# A Minibinder Against an HeH/LEM Domain-Containing Protein

The target was an HeH/LEM domain-containing protein from an unclassified Solibacillus, and the binder was a minibinder of 80 residues. Structures and outcomes alike were computed by a predictive model, which judged each sequence change at the interface; nothing was measured.

Target sequence: MPKFKVTKPFMDVHSKEEYTENQEIEMSVERSIEAATNLAKFGGGFFVAVEDETPPKTPNDLTVAELKEELEKLNIDYPSDAKKAELLALFEGAGEQ

Starting binder sequence: QNYANNQEAFLAGPAGAGGEPAPETPEVMRMLREIRRVVIELYGDEEIARFAVRQARRLSRRNIEEMLEILREDLRRARQ

Backbone model:
């Protein structure tokens, strides 16, 4: 469940739970969107995501050009007409060794 | 009658409340009492109203006015 840090006080009016500055809370993505939407009229900025999960850019998310750059950093030769699958295989094989 | 089932689930004082709290002049006190009254009509709950007034007491006079305007608009929408 995603975690958030409260930066300004607010309340859930149904539960009457108060959230205070610097409190860490867990909210579903759906609830966090509702809270941000509701609180926008008060100026927003009441909580921020606690980031321990940088979205990892997996090799599969890289473009052909990005994969070629990574192989060049590793000094791995590749065919100039290589397909993405071929570049991925070279890249993953290099990491294994 | 309260309007809690028809209202958004979250309440706060305006963002940017880091300014100097307003002196408690008679005008500021009237605004705080009005905030309390509007919140009670919207939500029907004294604990929610106490929270709202606690936030408002920390605000500059302009932010108190802004909070009251937001809540009055919420009340107008709840009535129709």
């Amino acid at each position: 469940m995603p975690k958030f840090k409260v930066t300004k006080p607010f309340m859930d009016v149904h539960s009457k739970e108060e959230y205070t500055e610097n409190q860490e809370i867990e909210m579903s993505v759906e609830r966090s969107i509702e809270a941000a939407t509701n609180l926008a009229k008060f100026g927003g900025g009441f909580f921020v995501a606690v980031e321990d999960e940088t979205p990892p850019k997996t090799p599969n998310d890289l473009t052909v050009a990005e994969l070629k750059e990574e192989l060049e950093k590793l000094n791995i030769d590749y065919p100039s007409d290589a397909k993405k699958a071929e570049l991925l295989a070279l890249f993953e094989g290099a990491g294994e060794q | 009658q309260n309007y809690a089932n028809n209202q958004e689930a979250f309440l706060a004082g305006p963002a940017g409340a880091g300014g100097e709290p307003a002196p408690e002049t008679p005008e500021v006190m009237r605004m705080l009492r009005e905030i309390r009254r509007v919140v009670i009509e919207l939500y029907g709950d004294e604990e929610i109203a106490r929270f709202a007034v606690r936030q408002a007491r920390r605000l500059s006079r302009r932010n108190i006015e802004e909070m009251l305007e937001i809540l009055r608009e919420d009340l107008r929408r709840a009535r129709q």

In its modelled pose, the starting design met the target through an early loop and parts of three helices. In the loop, the binder's Phe10 was the center of contact, packing on the target's Phe10, Asp12, Arg31, Glu34, Ala35, Asn38 and Leu39. Around it, Glu8 formed a salt bridge with the target's Lys41, Ala9 made backbone hydrogen bonds to Val13 and Asn38, Leu11 packed on Phe42, and Ala12 and Ala15 fitted closely against Phe46. Further along, the binder's Asp45 paired with Lys16, while Ile48 and Phe51 on helix 2 covered the target strand around Met11. Arg54 paired with Glu18. On helix 3, Ile70 packed on Lys41 and Phe42, and Asp74 formed a second salt bridge with Lys41.

1. The first mutant was L11Q + I48L. Leu11, in the binder's loop, packed on the target's Phe42 and shared a backbone hydrogen bond with Met11; Ile48, on helix 2, packed on Met11 and Val13. The L11Q + I48L variant was predicted to bind the target much worse, and the starting design remained the current lead. The model settled on no trustworthy placement, so there were no new contacts to read. Glutamine's polar side chain probably suited the greasy surface of Phe42 poorly, though the pair was not tested apart.

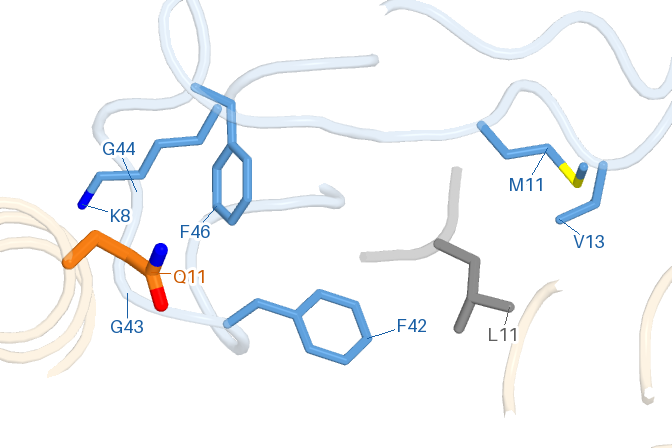
Close-up of L11Q laid onto the earlier design's pose, with the old side chain in gray, the new one in orange and target residues including Met11, Val13 and Phe42 in blue. Throughout, dashed lines are the polar contacts of just the one model drawn; the text counts only contacts that most of the models share.

2. The next mutant, L11H + A12N, changed two neighbors in the loop. Leu11 had the contacts just described, and Ala12 packed on the target's Phe10, Phe42 and Phe46. The predicted binding outcome, with the current lead as the point of comparison, was a large loss, and the lead stood. Again the complex could not be placed with confidence. Both swaps brought polar groups toward aromatic target residues, a likely handicap, but the share of each is unknown.

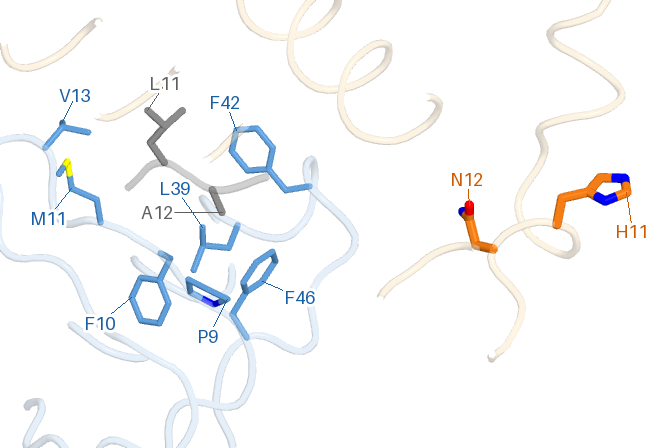
Close-up of L11H and A12N laid onto the earlier design's pose, with target residues including Phe10, Met11, Phe42 and Phe46.

3. E47Q + F51W altered helix 2. Glu47 packed on the target's Lys16, and Phe51 on Phe10, Met11 and Glu18. Within the binding region, this pair was predicted to favor binding to the target, a plain gain, and the mutant became the current lead. Gln47 and Trp51 kept the same listed partners. Tryptophan's larger aromatic surface may have filled the site more fully, but the two swaps arrived together and neither can claim the gain.

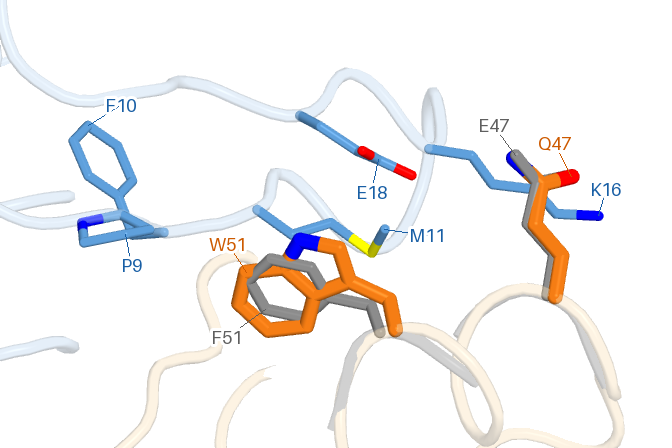
Close-up of F51W and E47Q, with the target's Pro9, Phe10, Met11, Lys16 and Glu18.

4. A4L + M29R followed. Ala4, near the start of the binder, came only marginally close to the target's His14, and Met29, on helix 1, had no steady target contact. With these swaps, the complex was predicted to be less stable, so the lead was unchanged. Neither Leu4 nor Arg29 found a lasting partner, and Glu8 no longer packed on Asn38. The contacts do not show why two peripheral changes should have disturbed Glu8.

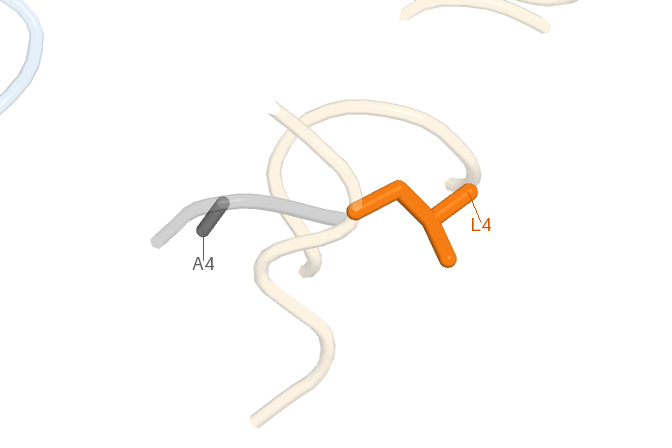
Close-up of A4L, with the old binder laid onto the new pose and no target residue close enough to be drawn.

5. E8D + E20P joined a swap at the interface to one outside it. Glu8 packed on the target's Asn38 and formed a salt bridge with Lys41; Glu20, in a loop, had no steady target contact. The E8D + E20P variant was predicted to bind the target better, a plain gain, and it became the current lead. Asp8 kept both of the old contacts, and Pro20 made none. Aspartate preserved the negative charge facing Lys41, but the contacts do not explain the improvement or divide it between the swaps.

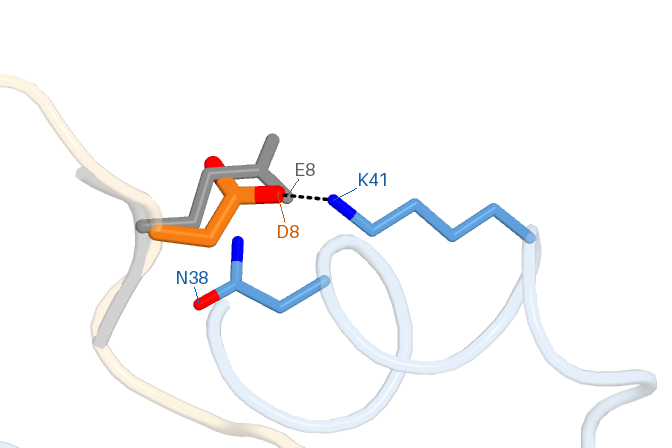
Close-up of E8D, with the target's Asn38 and Lys41.

6. F10V + I48M tested the center of the loop together with helix 2. Phe10 had its broad set of partners and a backbone hydrogen bond to Asn38; Ile48 packed on the target's Met11 and Val13. Measured against the current lead, the predicted outcome was a large loss, and the lead was kept. Met48 held its old partners, but Val10 no longer reached the target's Asp12, Arg31 or Glu34, and its backbone bond was gone. Asp8 and Ala9 also lost contacts with Asn38, as did Leu11 with Val13. Valine was probably too small to replace the aromatic ring.

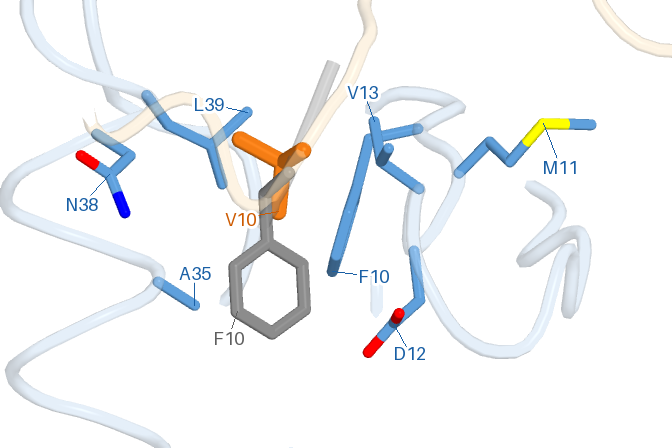
Close-up of F10V, with target residues including Phe10, Asp12, Ala35, Asn38 and Leu39.

7. A4L + Q7A + M29R + E41R returned to two earlier swaps and added two more. Ala4 still lay at the margin of His14, while Gln7 in the loop and Met29 and Glu41 on helix 1 had no steady target contacts. Together the four were predicted to favor binding to the target, a plain gain, and the mutant became the current lead. This time Leu4 packed on the target's Val13 and His14. Ile48 gained contact with Lys16, and Asp74 now packed on Lys41. Leucine's added hydrophobic surface may have helped at Val13, but A4L had lost in other company, so the credit belongs to the set.

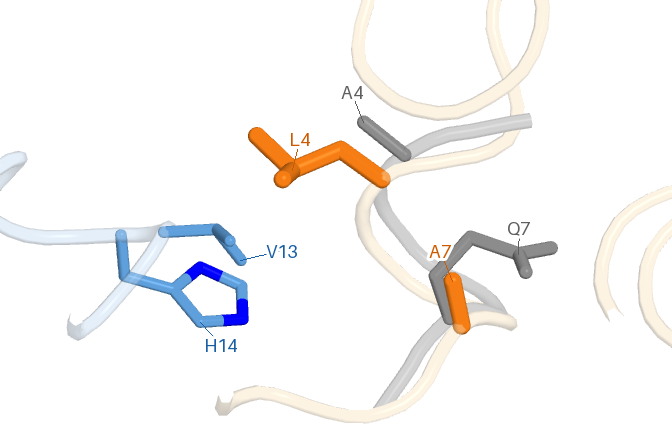
Close-up of A4L and Q7A, with the target's Val13 and His14.

8. L4T + D8E + D45K + I48R changed four contact residues. Leu4 packed on Val13 and His14; Asp8 touched Asn38 and paired with Lys41; Asp45, in a loop, paired with Lys16; and Ile48 packed on Met11, Val13 and Lys16. With all four swaps, the complex was predicted to be much less stable, and the lead stood. No dependable pose emerged. Lys45 and Arg48 would both have brought positive charge toward the target's Lys16, a plausible source of repulsion, though four simultaneous changes leave the blame shared.

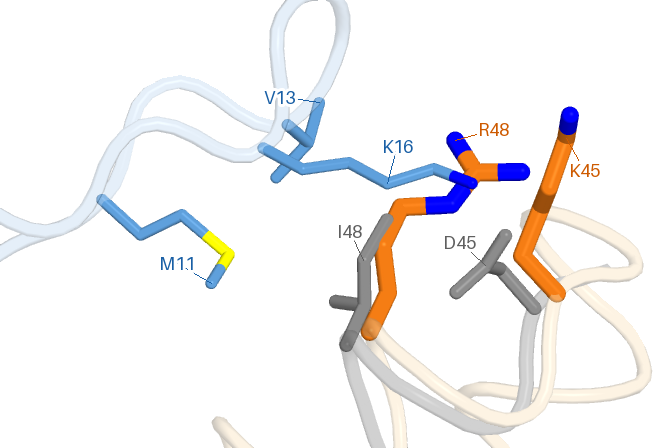
Close-up of D45K and I48R laid onto the earlier design's pose, with the target's Met11, Val13 and Lys16.

9. W51S + Q55W moved the bulky aromatic residue along helix 2. Trp51 packed on the target's Pro9, Phe10, Met11 and Glu18, while Gln55 only grazed Pro9. The W51S + Q55W variant was predicted to bind the target much worse and was not carried forward. Its placement was too uncertain to interpret. Serine is small and polar, so it probably left the hydrophobic part of the site uncovered, and Trp55 evidently did not make up for the pair's deficit.

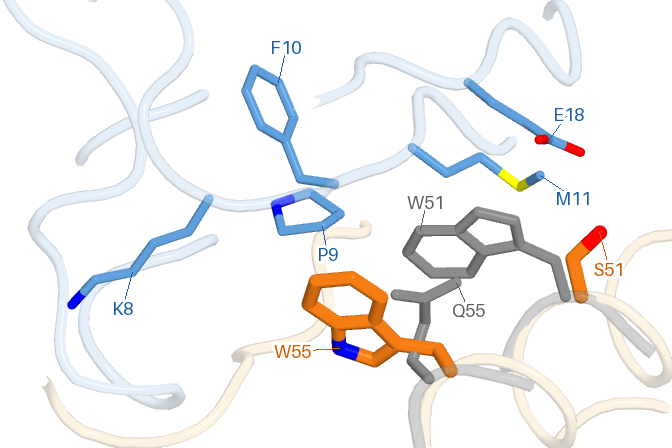
Close-up of W51S and Q55W laid onto the earlier design's pose, with target residues including Pro9, Phe10, Met11 and Glu18.

10. D45Q + W51L altered the loop residue paired with the target's Lys16 and the tryptophan covering Pro9, Phe10, Met11 and Glu18. The predicted outcome, set beside the current lead, was a large loss, and the lead was retained. The model offered no firm pose. Glutamine lacks the negative charge that aspartate presented to Lys16, and this may have contributed; the effect of W51L cannot be separated from it.

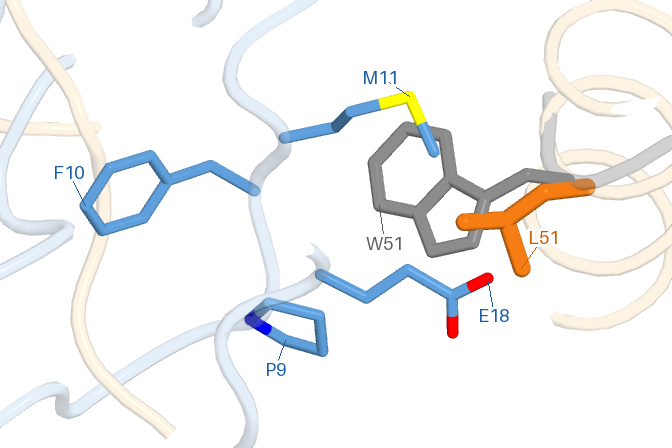
Close-up of W51L laid onto the earlier design's pose, with the target's Pro9, Phe10, Met11 and Glu18.

11. L11I + Q47K + Q55N + I70K spread its swaps across the interface. Leu11 packed on Val13 and Phe42 and shared a backbone hydrogen bond with Met11; Gln47 packed on Lys16; Gln55 grazed Pro9; and Ile70, on helix 3, packed on Lys41 and Phe42. Together they were predicted to disfavor binding to the target, a plain loss, and the lead remained. Ile11 kept the backbone bond but exchanged Phe42 for Met11. Lys47 still packed on Lys16, Asn55 still grazed Pro9, and Lys70 kept Phe42 but lost Lys41. The new lysines near target lysines may have been unfavorable.

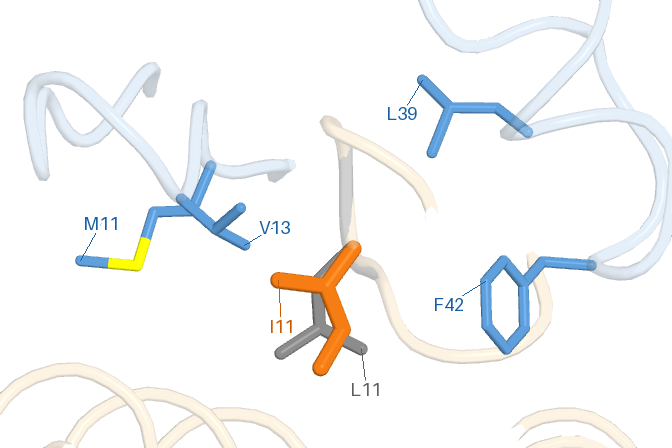
Close-up of L11I, with the target's Met11, Val13, Leu39 and Phe42.

12. A9F + A12Y enlarged two small loop residues. Ala9 made backbone hydrogen bonds to the target's Val13 and Asn38, and Ala12 packed on Phe10, Phe42 and Phe46. With both swaps, the complex was predicted to be much less stable, and the lead did not change. No pose could be trusted. The likeliest reason is size: two large aromatic side chains replaced alanines that already sat against the target.

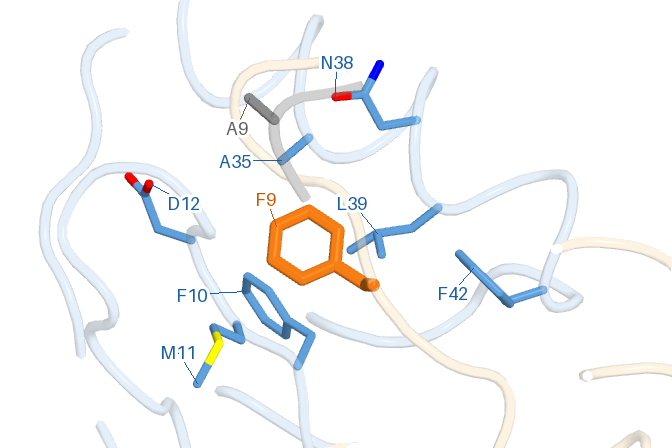
Close-up of A9F laid onto the earlier design's pose, with target residues including Phe10, Asp12, Asn38 and Leu39.

13. L4F + F10Y + L11A + D74W changed three loop residues and one on helix 3. Leu4 packed on Val13 and His14, Phe10 on its seven target partners, and Leu11 on Val13 and Phe42. Asp74 packed on and paired with Lys41. This variant was predicted to bind the target much worse, leaving the lead in place. The modelled complex was not reliable enough to show new contacts. Losing leucine's bulk at position 11 and aspartate's charge at 74 may both have hurt, but nothing isolates either.

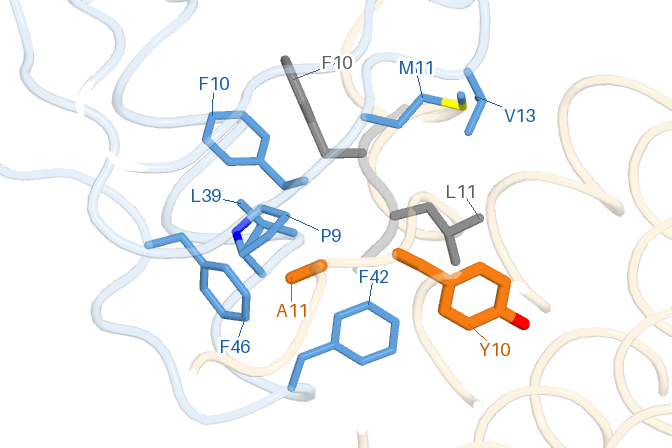
Close-up of F10Y and L11A laid onto the earlier design's pose, with target residues including Phe10, Met11, Val13 and Phe42.

14. L11E + P14F + D45N + W51Y combined three positions already varied with Pro14, a loop residue lying at the edge of Phe42. Leu11 packed on Val13 and Phe42, Asp45 paired with Lys16, and Trp51 covered Pro9, Phe10, Met11 and Glu18. Relative to the current lead, the predicted outcome was a large loss, and the mutant was set aside. Its pose was left unresolved. Glu11 would have put a charge where a hydrophobic side chain had packed, one probable fault among four changes.

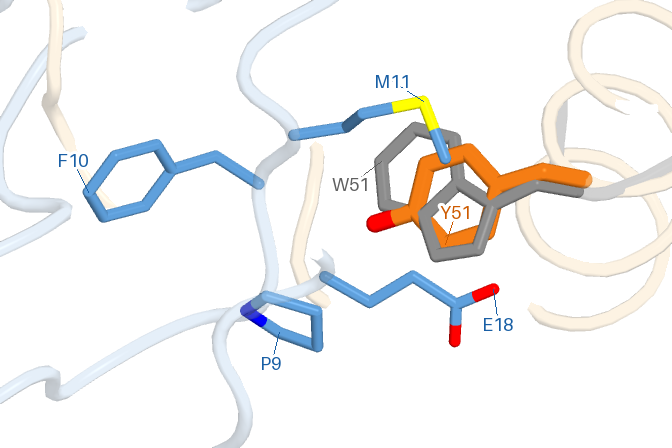
Close-up of W51Y laid onto the earlier design's pose, with the target's Pro9, Phe10, Met11 and Glu18.

15. F10H + P14I revisited the loop. Phe10 had its seven partners and a backbone hydrogen bond to Asn38, and Pro14 lay at the edge of Phe42. The pair was predicted to disfavor binding to the target, a plain loss, and the lead held. Ile14 now packed on Phe42, as did the binder's Leu71, while His10 kept a hydrogen bond to Asn38 but lost Asp12 and Arg31. Ala9 lost its backbone bond to Asn38. Histidine, smaller and more polar than phenylalanine, probably filled the central site less well.

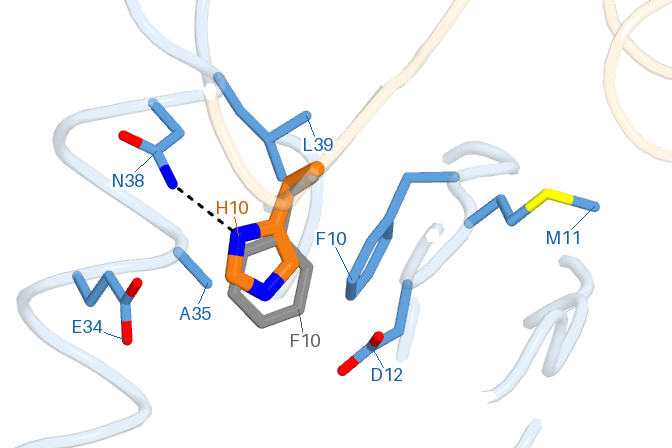
Close-up of F10H, with target residues including Phe10, Asp12, Glu34, Asn38 and Leu39.

16. A9L + F10Y + Y43N + D74K also touched several parts of the interface. Ala9 made its backbone bonds to Val13 and Asn38, Phe10 held the central site, Tyr43 on helix 1 packed on Val13, and Asp74 paired with Lys41. With these swaps, the complex was predicted to be much less stable, and the lead was kept. No convincing placement was found. Lys74 would have faced Lys41 with like charge, a probable penalty, but the four swaps cannot be ranked.

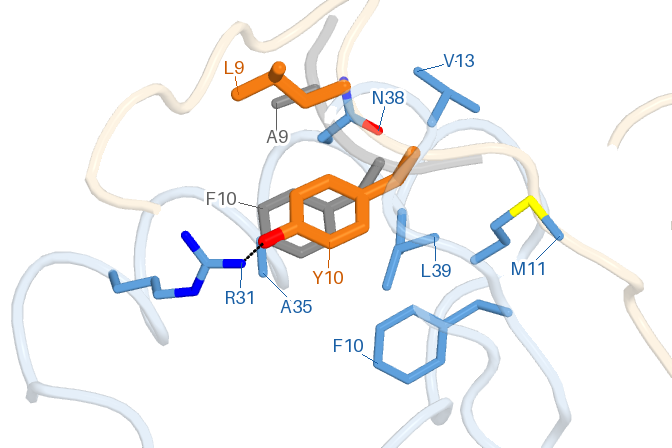
Close-up of F10Y and A9L, with target residues including Phe10, Val13, Arg31, Asn38 and Leu39.

The overall best was therefore the mutant from paragraph 7, which carried A4L, Q7A, E8D, E20P, M29R, E41R, E47Q and F51W. It was predicted to bind far better than the starting design, with a confident modelled interface.

Final binder sequence: QNYLNNADAFLAGPAGAGGPPAPETPEVRRMLREIRRVVIRLYGDEQIARWAVRQARRLSRRNIEEMLEILREDLRRARQ

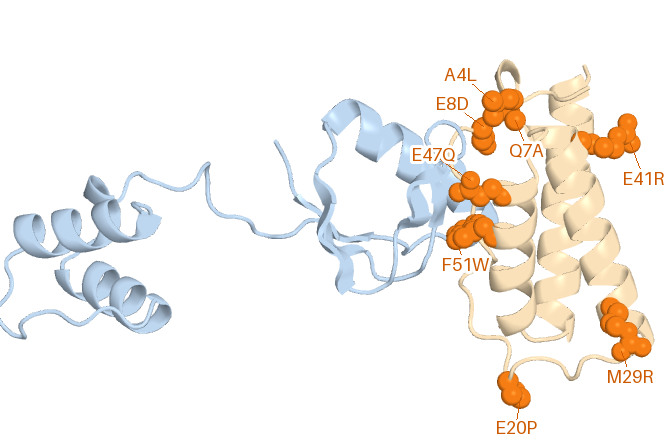
The whole final complex, with the target in pale blue, the binder in pale orange and the side chains that differ from the start as orange spheres.

## What this target wants from a binder

The predictions favor a hydrophobic loop anchored by phenylalanine at position 10, set among the target's Phe10, Ala35, Asn38 and Leu39. Valine, histidine and tyrosine all appeared in losing sets there. Position 11 favors leucine, facing Val13 and Phe42; polar, charged, smaller and isoleucine replacements all came with losses. Small alanines at 9 and 12 are the safer choice, since every set that changed them lost.

On helix 2, a large aromatic residue suits position 51, beside Pro9, Phe10 and Met11. Tryptophan arrived with a gain, and its replacements by serine, leucine and tyrosine all came with losses. Position 48 favors isoleucine against Met11 and Val13. Leucine at position 4 can add contact with Val13, but its benefit depended on the surrounding changes.

The target's lysines call for acids: aspartate at 45 for Lys16, and at 8 and 74 for Lys41. The predictions advise against placing positive charge there, or polar groups against Phe42. Because every mutant combined swaps, these are preferences drawn from patterns, not isolated effects, and whether the final design truly binds remains unknown.